# Editing a nanobody against SH3 domain-binding glutamic acid-rich-like protein

The target was SH3 domain-binding glutamic acid-rich-like protein from Percomorphaceae: MSVVVFYSSVSGSLEVKKRQERIMSVLSSKKIKYRAVDITQNPEDKDLMRKIANNPKALPPQIANESTYCGDYEAFENAIEVEQLEEFLKL

The starting nanobody, numbered sequentially along its chain, was: QLQLVESGGGLVQAGGSLRLSCTASGSADYMGWFRQGPGKEREFVAVIFTGDGNIYYVDSVKGRFTISRDNAKNTLYLQMNSLKSEDTAVYYCAAMNFIERGLEYYWGKGTRVTVSS

Co-folded model of the target and the binder:
């Protein structure tokens, strides 16, 4: 089982960049193993993110466990707030 | 370094079926099929996650195409039924492995599928 964070290294806004950094920082600080996929490297990676999220308009960041969708940034922060991060990440 | 060999393409009438095969020299985190029609960009068709076996399809092929894998043979299949002229394309087998900050793609040479009316 592996948490996957789809992100964009070429962000159009500072807010998106901060959200992506926040997700990765939290996962690292809690010693949760994850893989990062920069969707700007290959056009196919954005398509994969959107298919996993079942949302053709999905934007980074998006979080999955292997191929099972977990949620976006707002869902991630809510999971932290309610102390259910492990359940959110399907760990 | 990962090598992929596709087979099974050909000429088929609309409404017909074809089965594509792809043999991989090793394992990958994701495997899938992409296609490139004349004058178009390469597009996603189907992907299977080798760990949990989850499968995703592009909407235009749902219900008509089935991806499957034989783990013992490192072979990926795409069963294509009810073929339409818009399915005409070169079909590429792809394997994807995680690297530090992305996915590394390995591509086969492609196999041509032509659907005639």
């Amino acid at each position: 089982m592996s948490v996957v964070v789809f992100y964009s290294s070429v962000s159009g806004s500072l807010e998106v960049k901060k959200r992506q950094e926040r997700i990765m920082s939290v996962l690292s600080s809690k010693k949760i193993k994850y893989r990062a996929v920069d969707i700007t490297q290959n056009p196919e990676d954005k398509d994969l993110m959107r298919k996993i999220a079942n949302n053709p308009k999905a934007l980074p960041p998006q979080i999955a466990n292997e191929s099972t969708y977990c949620g976006d940034y707002e869902a991630f922060e809510n999971a932290i707030e309610v102390e259910q991060l492990e359940e959110f990440l399907k760990l | 370094q990962l090598q992929l060999v596709e087979s099974g393409g050909g000429l088929v009438q609309a409404g017909g079926s074809l089965r594509l095969s792809c043999t991989a020299s090793g394992s990958a985190d994701y495997m899938g099929w992409f296609r490139q029609g004349p004058g178009k960009e390469r597009e996603f068709v189907a992907v299977i996650f080798t760990g949990d076996g989850n499968i995703y399809y592009v909407d235009s092929v749902k219900g008509r195409f089935t991806i499957s894998r034989d783990n013992a043979k490192n072979t990926l299949y795409l069963q294509m039924n009810s073929l339409k002229s818009e399915d005409t394309a070169v079909y590429y087998c792809a394997a994807m492995n995680f690297i530090e900050r992305g996915l590394e793609y390995y591509w086969g040479k492609g196999t041509r599928v032509t659907v005639s009316s």

All structures and binding outcomes here were computed predictions, and none was measured in an experiment.

1. The edit N54T, in the binder's CDR2 loop, reduced predicted binding. Asn54 had hydrogen-bonded to the target's Ser67 and Thr68 and rested against Ser67. Threonine's shorter reach may have mattered in this setting, but the candidate could not be placed reliably on the target. The starting design was kept.

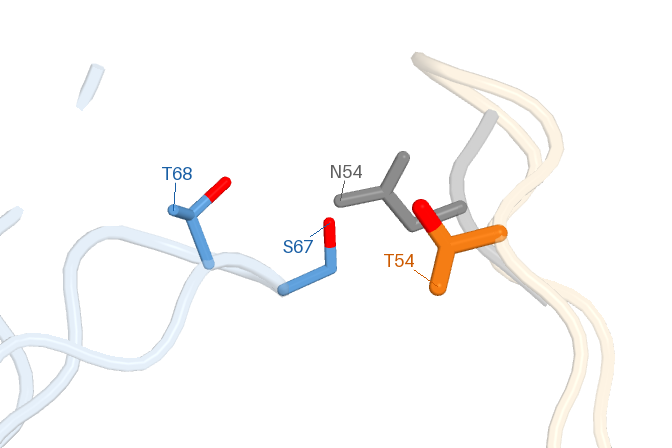
N54T beside the target's Ser67 and Thr68, with the old side chain gray, the new one orange and target residues blue. Here and below, any dashes link polar atoms that lie close in one sampled model; some don't hold up in repeat predictions, and the text doesn't count them.

2. R101W, in the CDR3 loop, was predicted to diminish binding. Arg101 had lain against the target's Tyr7 while its backbone hydrogen-bonded to Asp38 and Gln41. With no dependable model of the new complex, the contacts did not explain the loss, and the starting design stood.

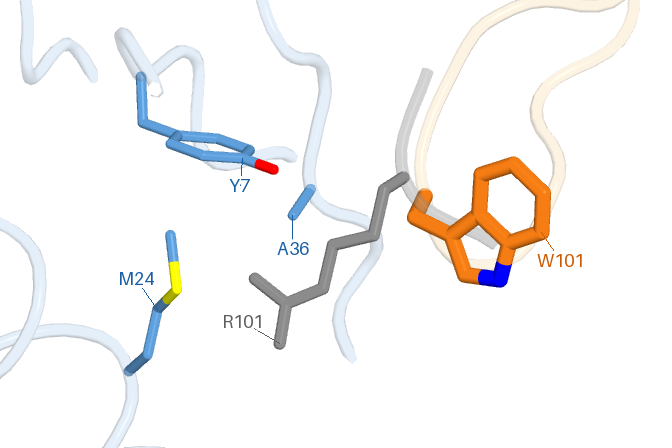
R101W with the target's Tyr7, Met24 and Ala36.

3. With R101H+Y105K, both in CDR3, predicted binding was improved. Tyr105 had contacted the target's Asn42, Glu44 and Asp45, with a hydrogen bond to Asp45. Lys105 formed salt bridges with both acids and a hydrogen bond to Asn42. His101 gave up the arginine's contacts and only grazed the target's Ala36. Elsewhere, binder Phe44 gained contact with target Asp47, binder Phe98 gained a backbone hydrogen bond to target Arg35, and binder Leu103 lost one to Asn42. A positive charge facing an acidic patch was a plausible source of the gain, though neither edit was tested alone. Both were carried forward.

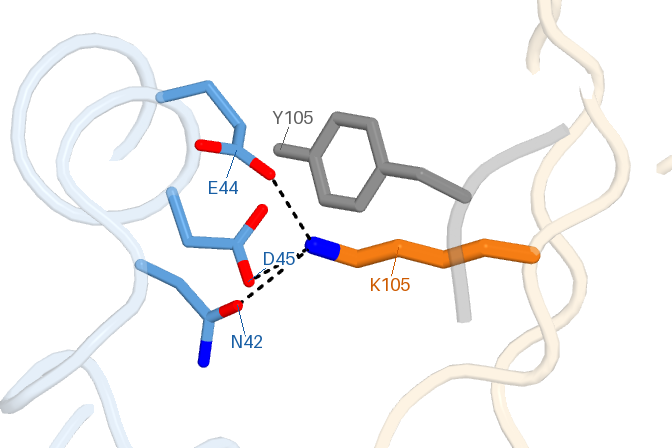
Y105K with the target's Asn42, Glu44 and Asp45.

4. D29L+Y56M sharply reduced predicted binding relative to the new best design so far and was dropped. Asp29, in CDR1, had sat near the like-charged target Glu66. Tyr56, at the edge of CDR2, had covered Leu48, Lys51 and Ile52 on a target helix and hydrogen-bonded to the backbone of Ser67. Methionine lacks both the ring and the hydroxyl, but the new arrangement was uncertain and either edit could have been responsible.

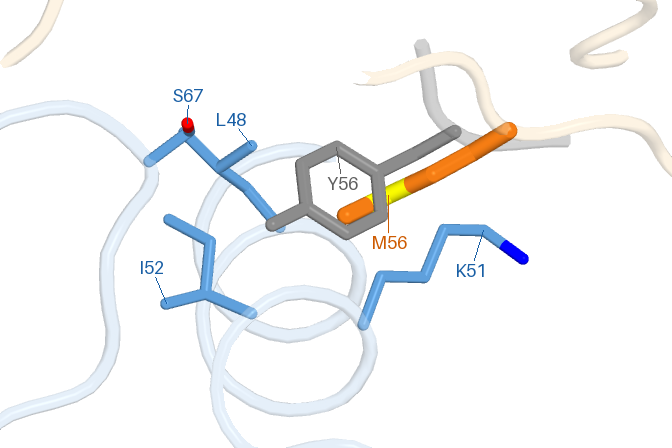
Y56M with the target's Leu48, Lys51, Ile52 and Ser67.

5. The CDR2 edit D52S was predicted to diminish binding greatly. Asp52 had hydrogen-bonded to the target's Ser67, and a shorter, uncharged serine may have been a poorer partner. No trustworthy complex emerged to confirm this, and Asp52 stayed.

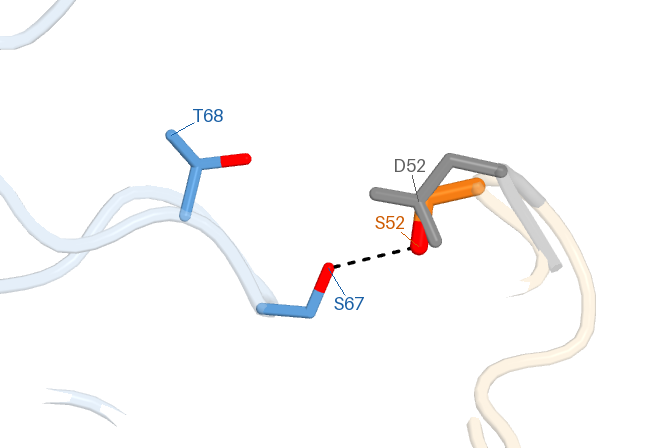
D52S near the target's Ser67 and Thr68.

6. For F49N, also in CDR2, predicted binding was much reduced. Phe49 had pressed against the target's Ser67. The small, polar asparagine probably could not replace the ring's broad surface, although its own contacts were unresolved. The edit was discarded.

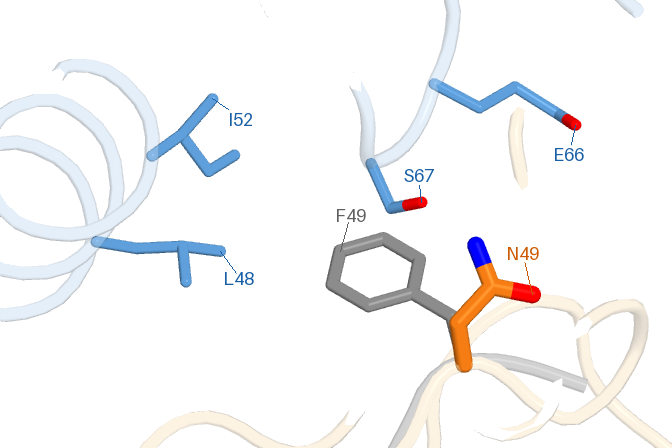
F49N laid onto the earlier design's pose, with the target's Leu48, Ile52, Glu66 and Ser67.

7. D29Y greatly reduced predicted binding and was set aside. Removing the binder's negative charge near target Glu66 should have eased a repulsion, yet the candidate had no reliable placement. The old contact did not account for the result.

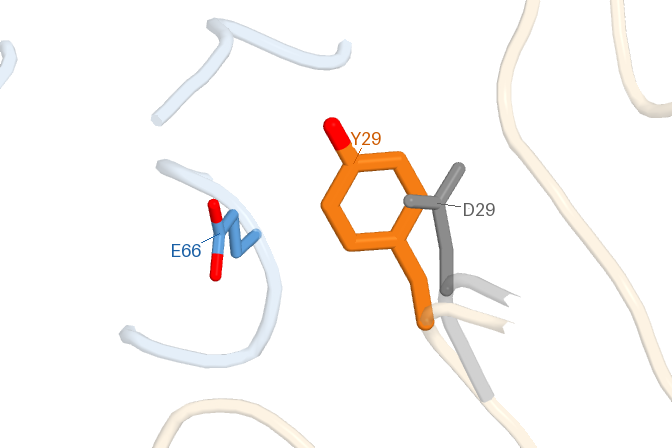
D29Y beside the target's Glu66.

8. Y30E, in CDR1, was predicted to diminish binding severely. Tyr30 had leaned on the target's Leu48, a hydrophobic side chain that would be expected to suit a ring better than a carboxylate. The glutamate's position remained uncertain, and Tyr30 was retained.

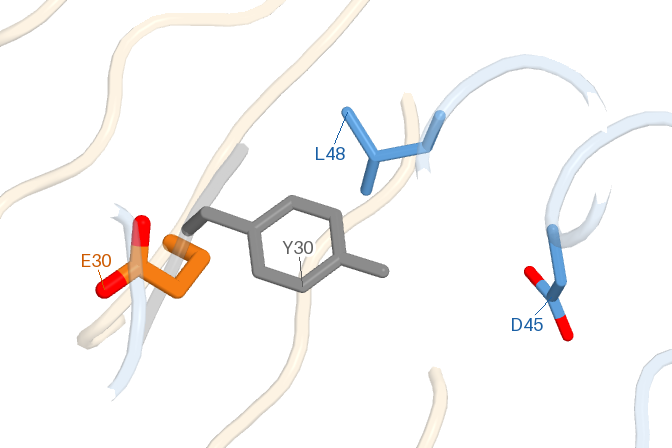
Y30E laid onto the earlier design's pose, with the target's Asp45 and Leu48.

9. With D29N, predicted binding was strongly reduced. Asparagine kept roughly the shape of Asp29 without the charge near target Glu66, yet gave no convincing complex. Bulk alone therefore seemed unlikely to explain the losses at this position. The aspartate, which was kept, may have supported the binder's loop shape.

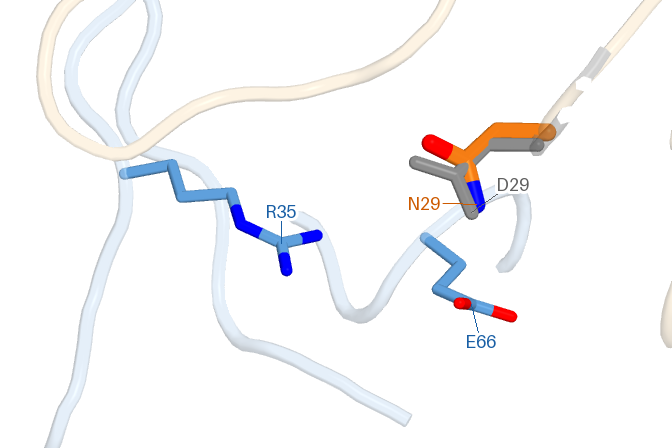
D29N with the target's Arg35 and Glu66.

10. Y56I+I99P reduced predicted binding by a wide margin, and neither edit was adopted. Isoleucine removed the Tyr56 ring that had spanned the target's Leu48, Lys51 and Ile52. Ile99 had only brushed target Arg35, but proline could have distorted CDR3 by restricting its backbone. The two effects could not be separated, and the modelled complex was unreliable.

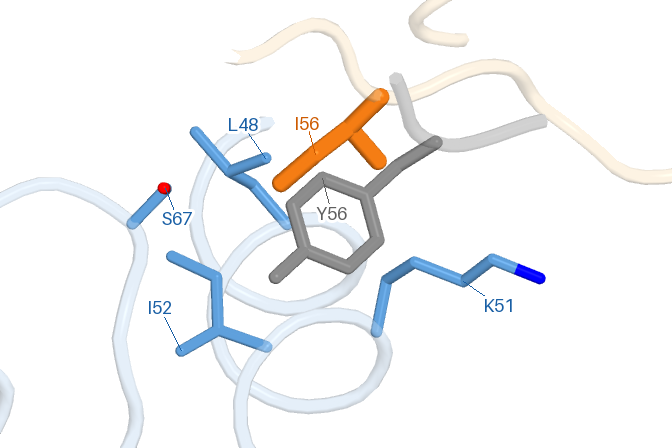
Y56I with the target's Leu48, Lys51, Ile52 and Ser67.

11. I99E was predicted to diminish binding substantially. Glutamate might have turned the faint contact with target Arg35 into a salt bridge, but no credible structure showed one. So light a contact did not explain so large a loss, and Ile99 remained.

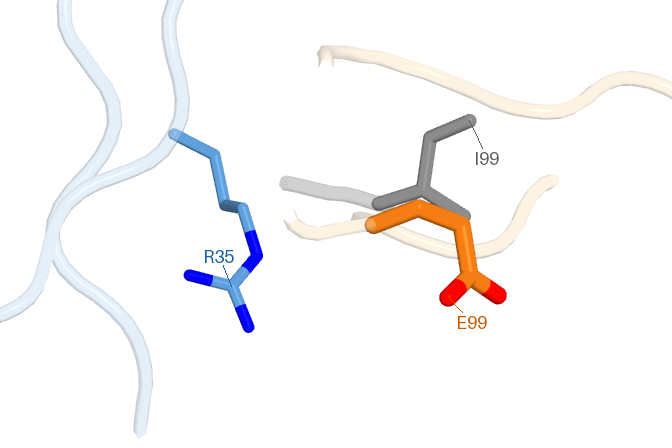
I99E beside the target's Arg35.

12. For N54W+F98L, predicted binding was heavily reduced. Asn54 had touched and hydrogen-bonded to target Ser67, while Phe98 had nestled against Val4, Arg35 and Val37 on the target's strands. Tryptophan may have crowded the first site, or leucine underfilled the second. The candidate's placement was too doubtful to tell, and both edits were dropped.

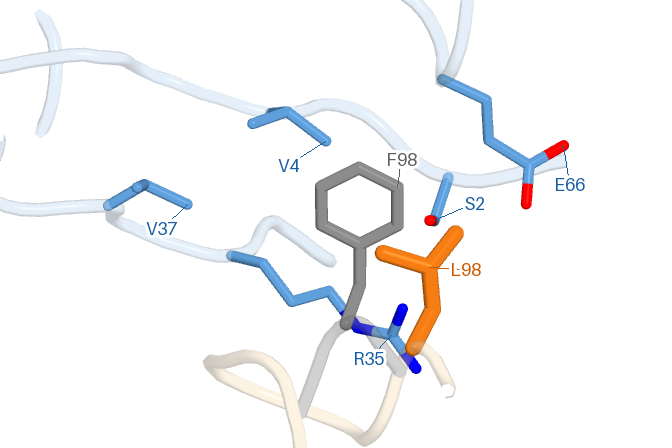
F98L laid onto the earlier design's pose, with the target's Ser2, Val4, Arg35, Val37 and Glu66.

13. G102I, in CDR3, sharply reduced predicted binding. Gly102 had shared a main-chain hydrogen bond with target Ala36. Glycine allows close approach and unusual backbone angles, which a branched isoleucine may have prevented. The new contacts could not be established, and the glycine stayed.

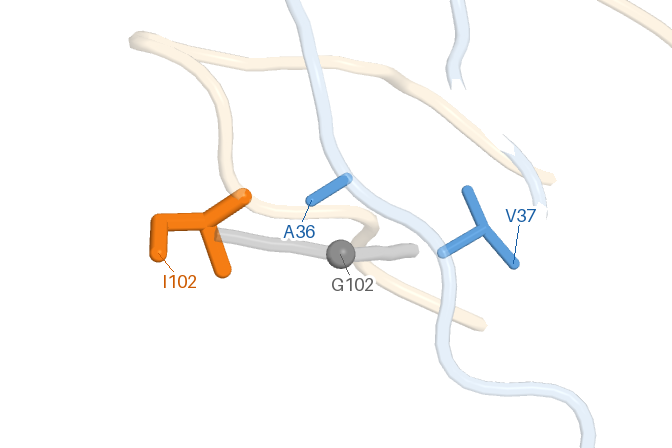
G102I laid onto the earlier design's pose, with the target's Ala36 and Val37.

14. N54T, now made on the design carrying R101H+Y105K, was predicted to boost binding and was carried forward. Thr54 still rested against target Ser67 but lost the hydrogen bond. The binder's Phe49 and Phe98 both gained contact with target Glu66, while binder Arg42 lost its salt bridge to target Glu44 and Phe98 lost its backbone bond to Arg35. The added packing may have outweighed those losses. The same edit had reduced predicted binding in the first candidate, so its effect depended on the rest of the binder.

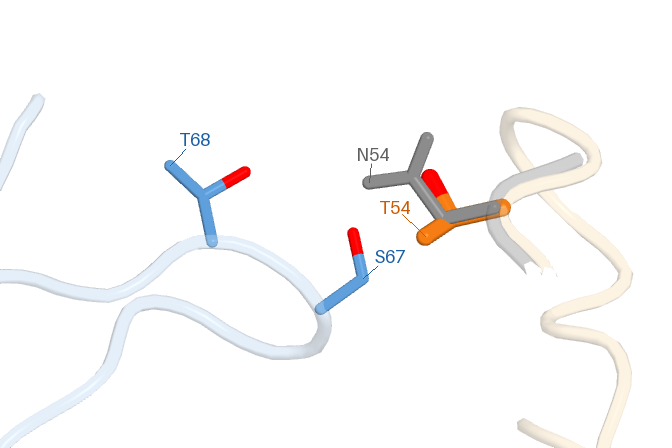
N54T with the target's Ser67 and Thr68.

15. With D29E+I99F, predicted binding was greatly reduced against the best design so far. Glutamate preserved the charge near target Glu66 on a longer side chain, and phenylalanine added bulk where Ile99 had skimmed target Arg35. The complex was poorly defined and the old contacts offered no explanation. Neither edit was kept.

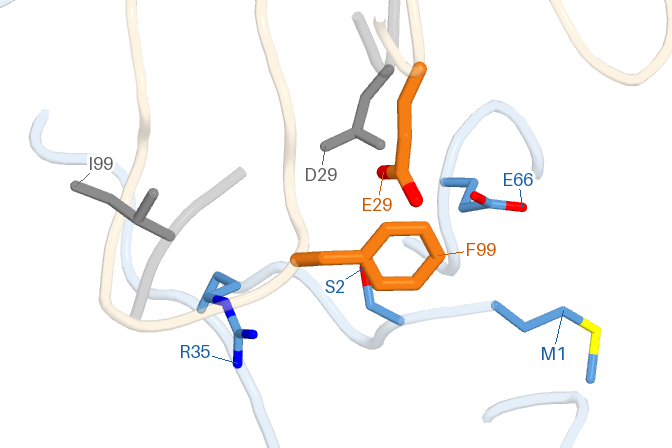
D29E+I99F with the target's Met1, Ser2, Arg35 and Glu66.

16. H101W improved predicted binding and was kept. Where His101 had scarcely reached target Ala36, Trp101 lay against Tyr7, Met24 and Ala36, a largely hydrophobic patch that probably suited the broad indole ring. Binder Phe98 regained its backbone hydrogen bond to target Arg35, and binder Glu100 formed a main-chain bond with Ala36. Tryptophan here had fared worse in the second candidate, which suggested that it needed Lys105, Thr54 or both, although it had then replaced arginine rather than histidine.

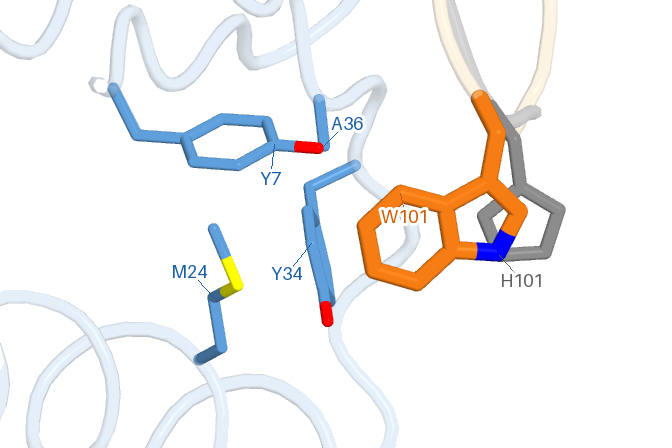
H101W with the target's Tyr7, Met24, Tyr34 and Ala36.

The best design overall carried N54T+R101W+Y105K. Its predicted binding was greatly improved over the start, and its interface was modelled with moderate confidence.

Its sequence was: QLQLVESGGGLVQAGGSLRLSCTASGSADYMGWFRQGPGKEREFVAVIFTGDGTIYYVDSVKGRFTISRDNAKNTLYLQMNSLKSEDTAVYYCAAMNFIEWGLEKYWGKGTRVTVSS

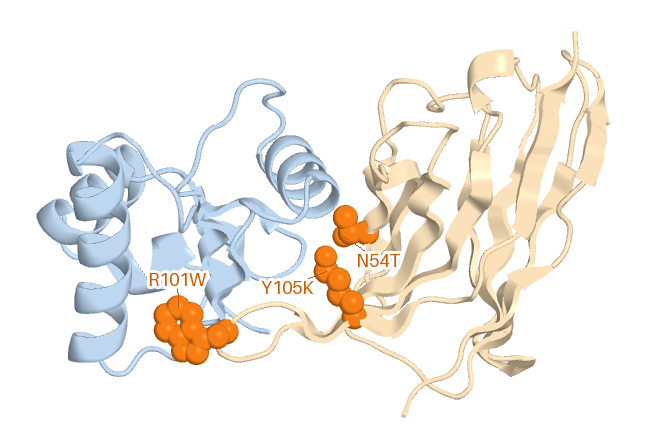
The whole final complex, with the target pale blue, the binder pale orange and the side chains changed from the start as orange spheres.

For this target, the predictions favored complementary charges along the helix: binder Lys105 against target Glu44 and Asp45, binder Arg42 against Glu44 (a bridge present again in the final model), and binder Asp59 against target Lys51. They also favored aromatic rings over hydrophobic surfaces, with binder Trp101 on target Tyr7, Met24 and Ala36, Phe98 on target Val4 and Val37, Tyr30 on target Leu48, and Tyr56 on target Lys51 and Ile52. Around the target's Ser67, the preferred binder residues were aromatic Phe49, hydrogen-bonding Asp52 and compact Thr54. In CDR3, Gly102 appeared to leave room for backbone pairing with target Ala36.

The predictions disfavored polar replacements for the binder's Tyr30 or Phe49, bulk at Gly102, and every candidate that altered Asp29 or Ile99, however dispensable their contacts looked. Removing the rings of Tyr56 or Phe98 was also disfavored, though tested only in paired edits. Thr54 and Trp101 were favored only after other positions had changed, so an edit rejected in one background can be worth trying in another.